Student: The target is Peptidase M52 from Streptomycetaceae: MAVAARIVVIGVGNDFRHDDGVGWAVITRLAERAISRPLPPGIVLETCDGDPGRLLGLWENAELAVVVDAAHAEPPRPGRIHRLSLGGAQWRQAGATSSHGLGLGEAIELSRVLDRLPGHLVVYAVEGADRSLGAGLSDPVAAQVDALALSVEGDIARHRSDTARGPREDAP

The starting binder is: MSPEELLEDFEDRQEEFRKRLRNLIEEIRENPEHREELKREIEEFLRDFRRIYRRFKRRFKEAKRREKRRRRR

Computed backbone of the complex, before any changes:
Amino acid sequence: MAVAARIVVIGVGNDFRHDDGVGWAVITRLAERAISRPLPPGIVLETCDGDPGRLLGLWENAELAVVVDAAHAEPPRPGRIHRLSLGGAQWRQAGATSSHGLGLGEAIELSRVLDRLPGHLVVYAVEGADRSLGAGLSDPVAAQVDALALSVEGDIARHRSDTARGPREDAP
Amino acid sequence: MSPEELLEDFEDRQEEFRKRLRNLIEEIRENPEHREELKREIEEFLRDFRRIYRRFKRRFKEAKRREKRRRRR
Repeated sequence: MAVAARIVVIGVGNDFRHDDGVGWAVITRLAERAISRPLPPGIVLETCDGDPGRLLGLWENAELAVVVDAAHAEPPRPGRIHRLSLGGAQWRQAGATSSHGLGLGEAIELSRVLDRLPGHLVVYAVEGADRSLGAGLSDPVAAQVDALALSVEGDIARHRSDTARGPREDAP
Repeated sequence: MSPEELLEDFEDRQEEFRKRLRNLIEEIRENPEHREELKREIEEFLRDFRRIYRRFKRRFKEAKRREKRRRRR
């Protein structure tokens, strides 16, 4: 009968290299949407600076962790979204996803070594434009924030449907 | 002192942190008999990095605020 968060959504990023803020922007958008449609119990929205220690603490007891972070590619295709889904027995054999945020890849490796992985991990990596110094998202990345929020909500809904083997009861 | 100088210094420290962290992870894999000791080292290392990062953020925000005030005047 634990009341701990079973689903955590984590926006990873910073506010000093433009498109590295996309994960935080998605969290803000999800919180805005939740004003009119509150999230069910057990779903938590968090931001993180990519610190591996904090990231481990945020996701280790979750059934599902959904992470949104910036990615960097050469040449870049700003706004392009990559989705990776890792879970179950695959964790023990999968290599760490390459992280380009502040320590996401290290957090995955640490979690595996320390046996502190979430039950399932979904990572959205959004290709940014240049990582120049400054605040604010580039137009092509900013344009993806709504779509990312919807995709995250979709992952939550699918996870709840997949794990809800019992009846849907006592909804207010 | 400038936001750029602070960020460059932090990024150098971050790269050193990532290298050391990777080495500690490899040591656990290669030395399971020392697992608990190495886990303690990793936890300490993570706490140290968090303190460094928080200090950087504070200084960076202050430097950005000073830069913004100069431009408004």

Tutor: All the structures and binding outcomes we discuss come from a prediction model, not from measurement.

Student: What does Q14F do? In the binder's first helix, Q14 has no consistent contact with the target.

Tutor: It is predicted to be neutral, so the starting design remains the incumbent. The new ring rests against target L102, and binder Y53 gains a hydrogen bond to the backbone of target D49, but these additions apparently count for little.

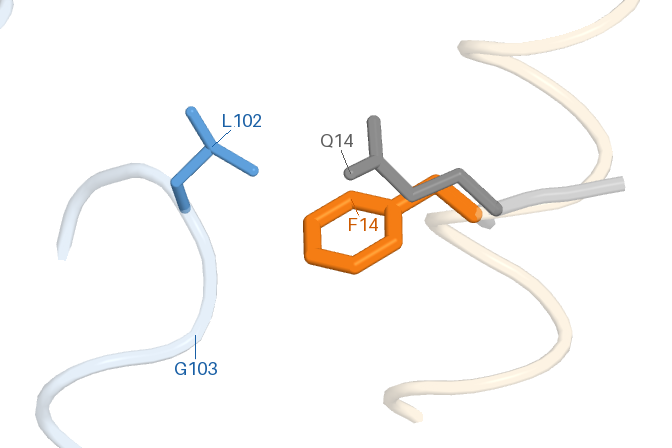
Q14F beside target L102 and G103, with the old side chain in gray, the new one in orange and target residues in blue. The close-ups each come from a single predicted structure, whose polar contacts are dashed; only those that persist from model to model count as bonds in the text.

Student: Near the start of that helix, E4 lies against target L133. How does E4D fare?

Tutor: The prediction is neutral, and E4 stays. Aspartate keeps the charge and still reaches L133, which suggests that the extra length of glutamate is dispensable here.

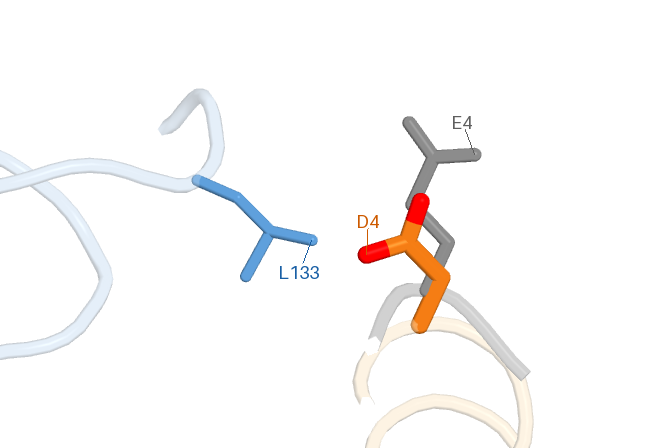
E4D shown with target L133.

Student: In the binder's second helix, K39 leans on target L114. What about reversing its charge with K39E?

Tutor: That replacement is computed to be favorable, and the variant becomes the incumbent. E39 still touches L114, while binder R35 gains a hydrogen bond to that leucine's backbone. Glutamate may preserve the packing while better suiting the positive charge of nearby target R116, although no salt bridge between them appears in this variant.

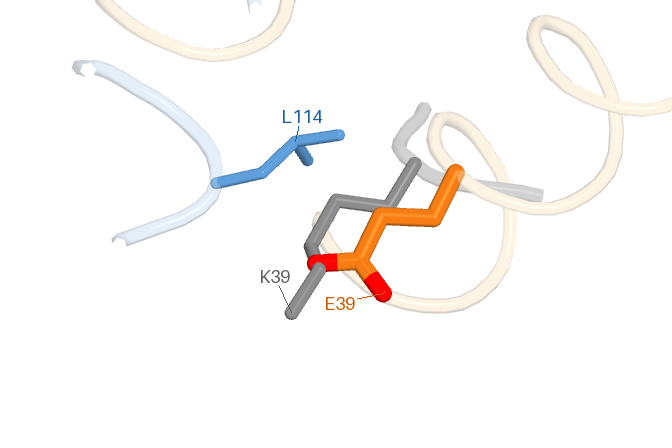
K39E shown with target L114.

Student: Binder R35 now hydrogen-bonds to the backbone of target V113 and L114, and also lies against L114. What happens with R35K?

Tutor: This variant is predicted to be neutral, so arginine is retained. Lysine keeps the packing on L114 but gives up the hydrogen bonds. I infer that those bonds contribute little, and that a long, positive side chain is enough.

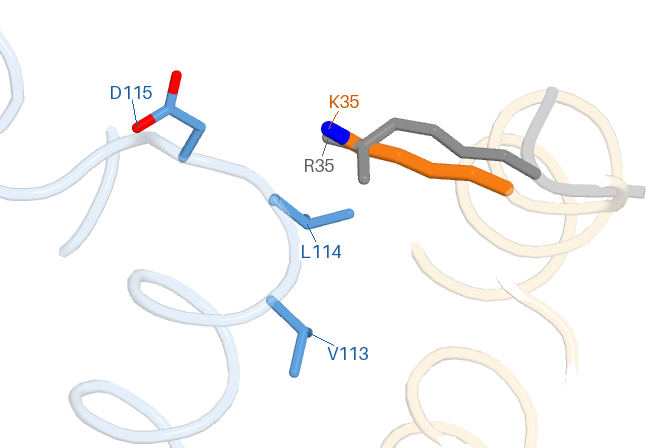
R35K alongside target V113, L114 and D115.

Student: P3, at the beginning of the binder's first helix, only grazes target L133. What is the outcome of P3Q?

Tutor: No real change is computed, and the incumbent stands. Glutamine settles against L133, while binder Y53 gains a hydrogen bond to target D49 and loses touch with target F16. Those shifts may offset one another, or may simply be unimportant.

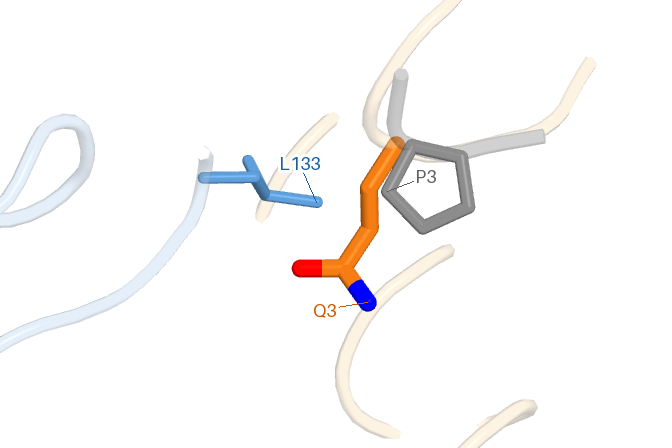
P3Q shown with target L133.

Student: In the incumbent, Y53 on the second helix sits against target F16 and D49. How about Y53R?

Tutor: Arginine is predicted to be beneficial and is carried forward with K39E. It leaves F16, lies along target D49 and D51, and forms both a salt bridge to D49 and a hydrogen bond to its backbone. Binder L46 also picks up contact with target L110. The likely reason is that this loop is acidic, and arginine offers a complementary charge that tyrosine lacks.

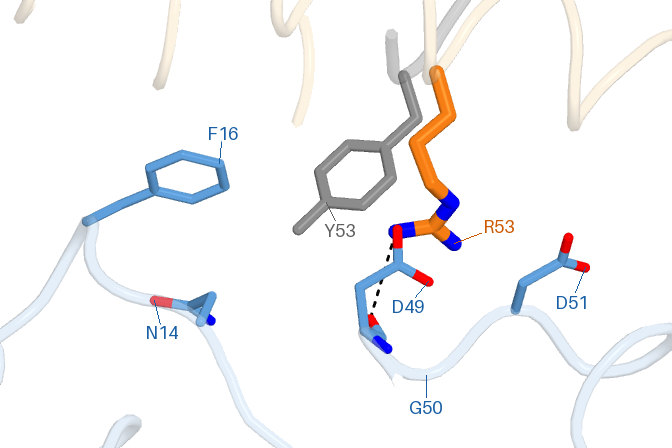
Y53R among target N14, F16, D49, G50 and D51.

Student: E43, also on the binder's second helix, makes a salt bridge with target R116. What does E43F do?

Tutor: The model computes it to be favorable, so it joins the incumbent. F43 packs against target L114, and binder E39 takes over the bridge to R116. Binder L21 also gains contact with target E106, and binder K57 with target F16. In exchange, binder R35 loses its hydrogen bond to target V113, and binder L46 its contact with target L110. Plausibly, the ring covers more of a hydrophobic patch while R116 still has an acidic partner.

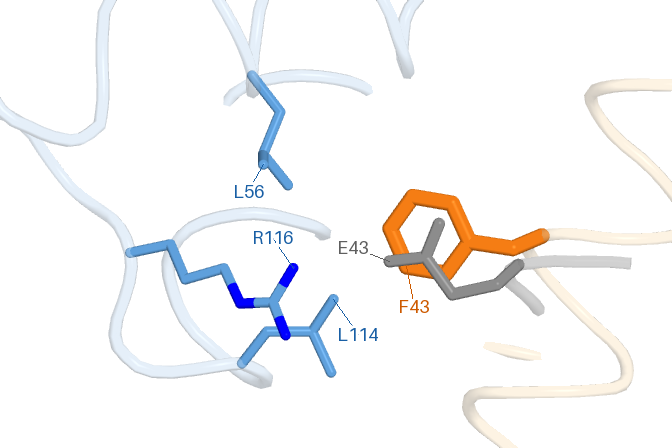
E43F with target L56, L114 and R116.

Student: Back at binder E4, which rests on target L133, what if the charge is removed with E4Q?

Tutor: Like aspartate, glutamine is predicted to be neutral and is not adopted. It maintains the contact with L133. Taken together, the variants suggest that neither charge nor exact length matters much here, as one might expect when the partner is an uncharged leucine.

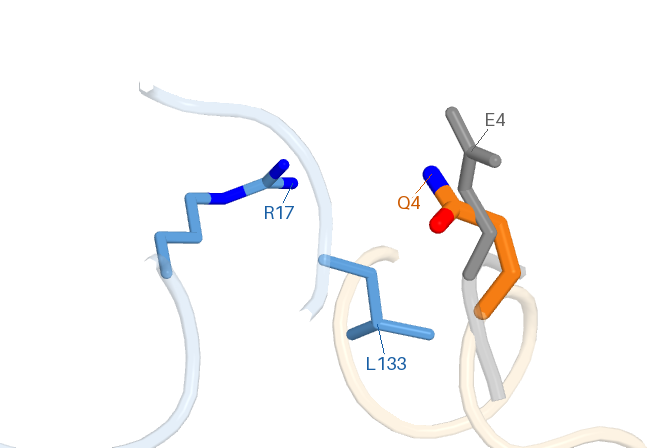
E4Q near target R17 and L133.

Student: R72, at the far end of the binder's second helix, makes no lasting contact with the target. What about R72Q?

Tutor: The computed effect is neutral, leaving the incumbent as it is. Glutamine does not engage the target either, which probably explains the result. Binder R35 regains its hydrogen bond to the backbone of target V113, without apparent benefit.

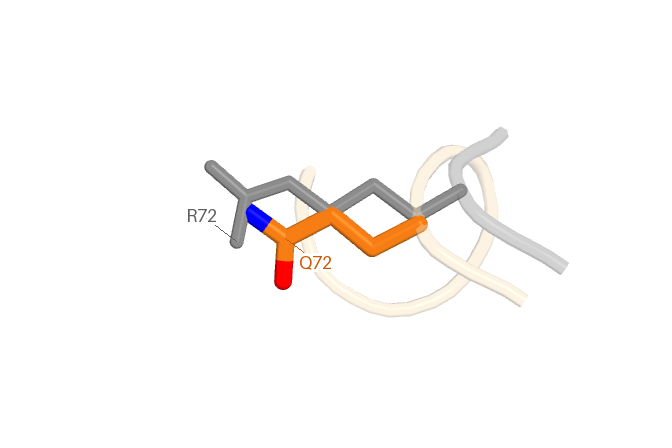
R72Q, with no target residue close enough to be drawn.

Student: On the binder's first helix, I28 packs against target V113. How does trimming it with I28A turn out?

Tutor: It is predicted to be neutral, and I28 remains. Alanine only brushes V113, while binder I25 gains contact with target E106, and binder R50 with target D51. Since I25 also covers V113, the bulk at position 28 may be largely redundant.

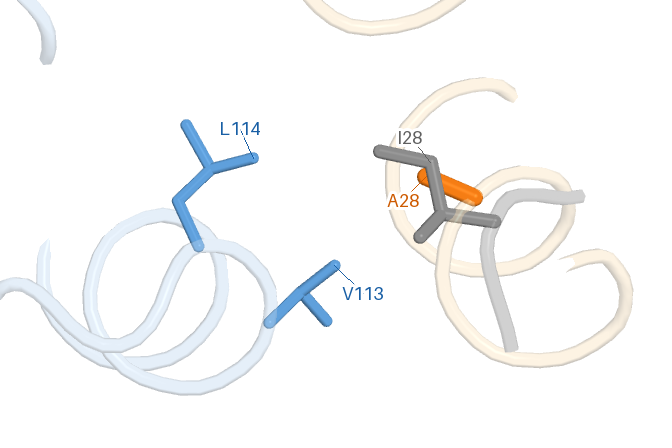
I28A beside target V113 and L114.

Student: Binder I25 itself lies against E109, L110 and V113 on a target helix. What happens with I25F?

Tutor: This replacement is computed to be unfavorable and is dropped. The ring keeps those partners and adds target E106. Binder R53 gains a salt bridge to target D51, and binder R35 a hydrogen bond to the V113 backbone. However, the binder's neighboring residues lose packing: L21 against target P52, R22 against E106, and R29 against V113. The larger side chain probably disturbs the fit between the helices.

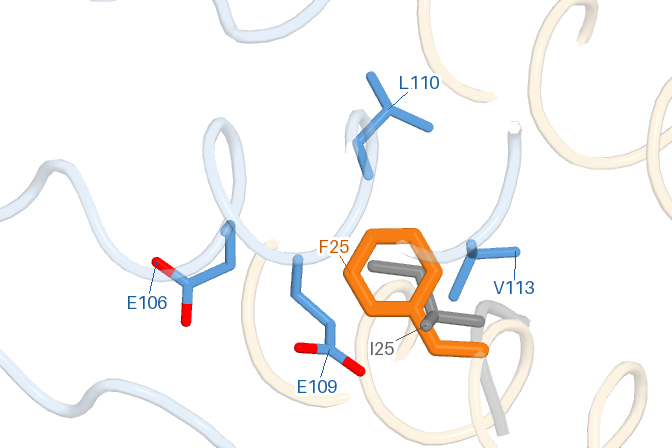
I25F with target E106, E109, L110 and V113.

Student: Binder E39 touches target L114 and forms a salt bridge with target R116. What does shortening it with E39D do?

Tutor: Aspartate is predicted to be deleterious, so glutamate stays. Both local contacts survive, and the salt bridge that disappears is a distant one, between binder E11 and target R131. The contacts do not clearly explain this result. The shorter side chain might need a slightly different binder position to reach R116, and aspartate is generally less suited to helices. Negative charge alone seems insufficient.

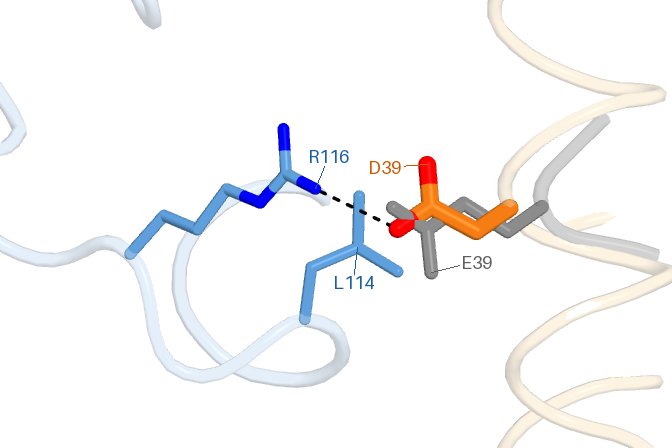
E39D shown with target L114 and R116.

Student: Further along the second helix, binder F56 rests on target F16. How does F56I fare?

Tutor: The computed outcome is unfavorable, and the incumbent keeps F56. Isoleucine makes no sustained contact with the target. Binder F10 comes into contact with F16, but apparently does not compensate. Hydrophobicity alone seems inadequate at position 56, probably because it takes the reach and broad face of a ring to meet F16.

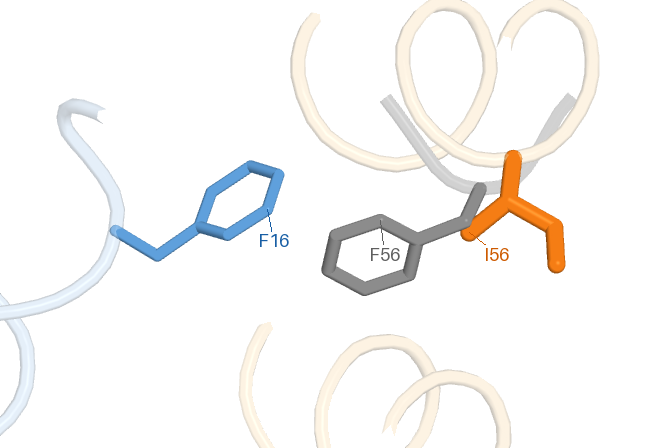
F56I shown with target F16.

Student: One turn away, binder F60 contacts target F16 and L133. What about F60Y?

Tutor: Adding the hydroxyl is predicted to be neutral, so F60 is kept. Tyrosine stays on F16 but loses L133. Elsewhere, binder R35 hydrogen-bonds to the backbone of target V113, and binder R53 forms a salt bridge with target D51. Preserving an aromatic ring against F16 may be what matters most here.

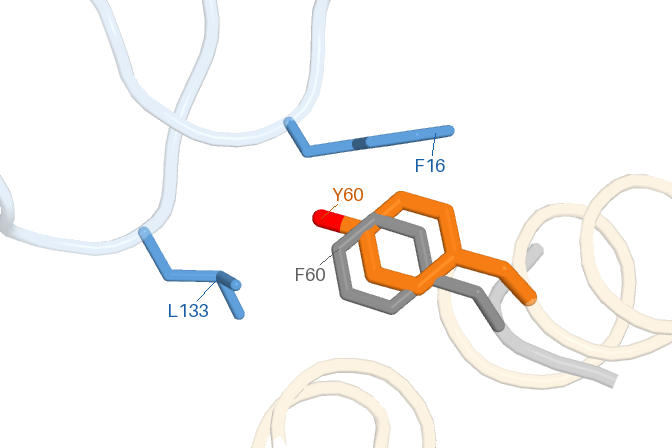
F60Y with target F16 and L133.

Student: On the binder's first helix, L21 packs against target P52 and E106. What is the result of L21Y?

Tutor: It is predicted to be deleterious and is not carried forward. Tyrosine touches E106 and hydrogen-bonds to its backbone, and binder F43 gains contact with target L110. But position 21 no longer meets P52, and binder R22 loses both its packing and its salt bridge with E106. The bigger, more polar side chain likely disrupts an arrangement that leucine fits well.

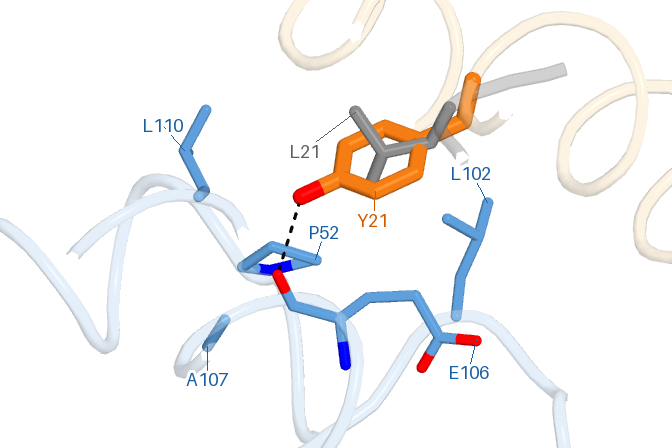
L21Y among target P52, L102, E106, A107 and L110.

Student: Which design is the best overall?

Tutor: It is the incumbent carrying K39E+E43F+Y53R. It is predicted to be far better than the starting binder, and its interface is modelled with confidence.

Its sequence is: MSPEELLEDFEDRQEEFRKRLRNLIEEIRENPEHREELEREIFEFLRDFRRIRRRFKRRFKEAKRREKRRRRR

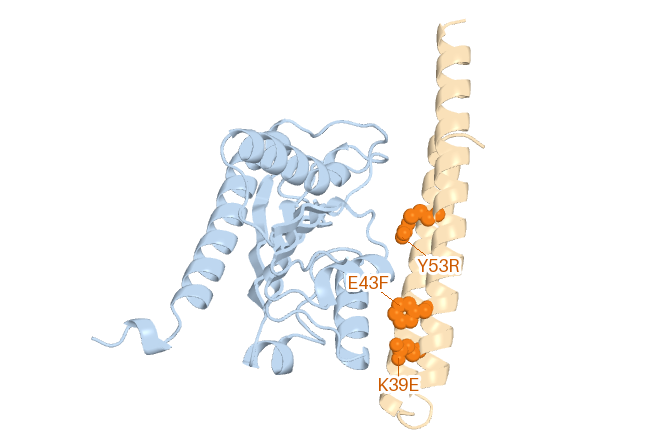
The whole final complex, with the target in pale blue, the binder in pale orange and the side chains that differ from the start as orange spheres.

Student: What does this target want from a binder?

Tutor: The predictions favor well-fitted hydrophobic side chains with complementary charges around them. Along the target surface formed by P52, E106, L110, V113 and L114, they favor medium-sized aliphatic residues at binder positions 21 and 25, and phenylalanine at 43. Target F16 is best met by aromatic rings at binder positions 56 and 60. For charge, they favor arginine at binder position 53, facing target D49 and D51, and glutamate at 39, facing target R116. The modelled interface also pairs binder E11 with target R17 and R131, and binder R22 with target E106, though neither binder residue is varied here.

Binder positions 3, 4, 14, 28, 35 and 72 tolerate the replacements tried, with no predicted gain. The changes to avoid, on these predictions, are bulky rings at 21 or 25, a shorter acid at 39, and loss of the ring at 56.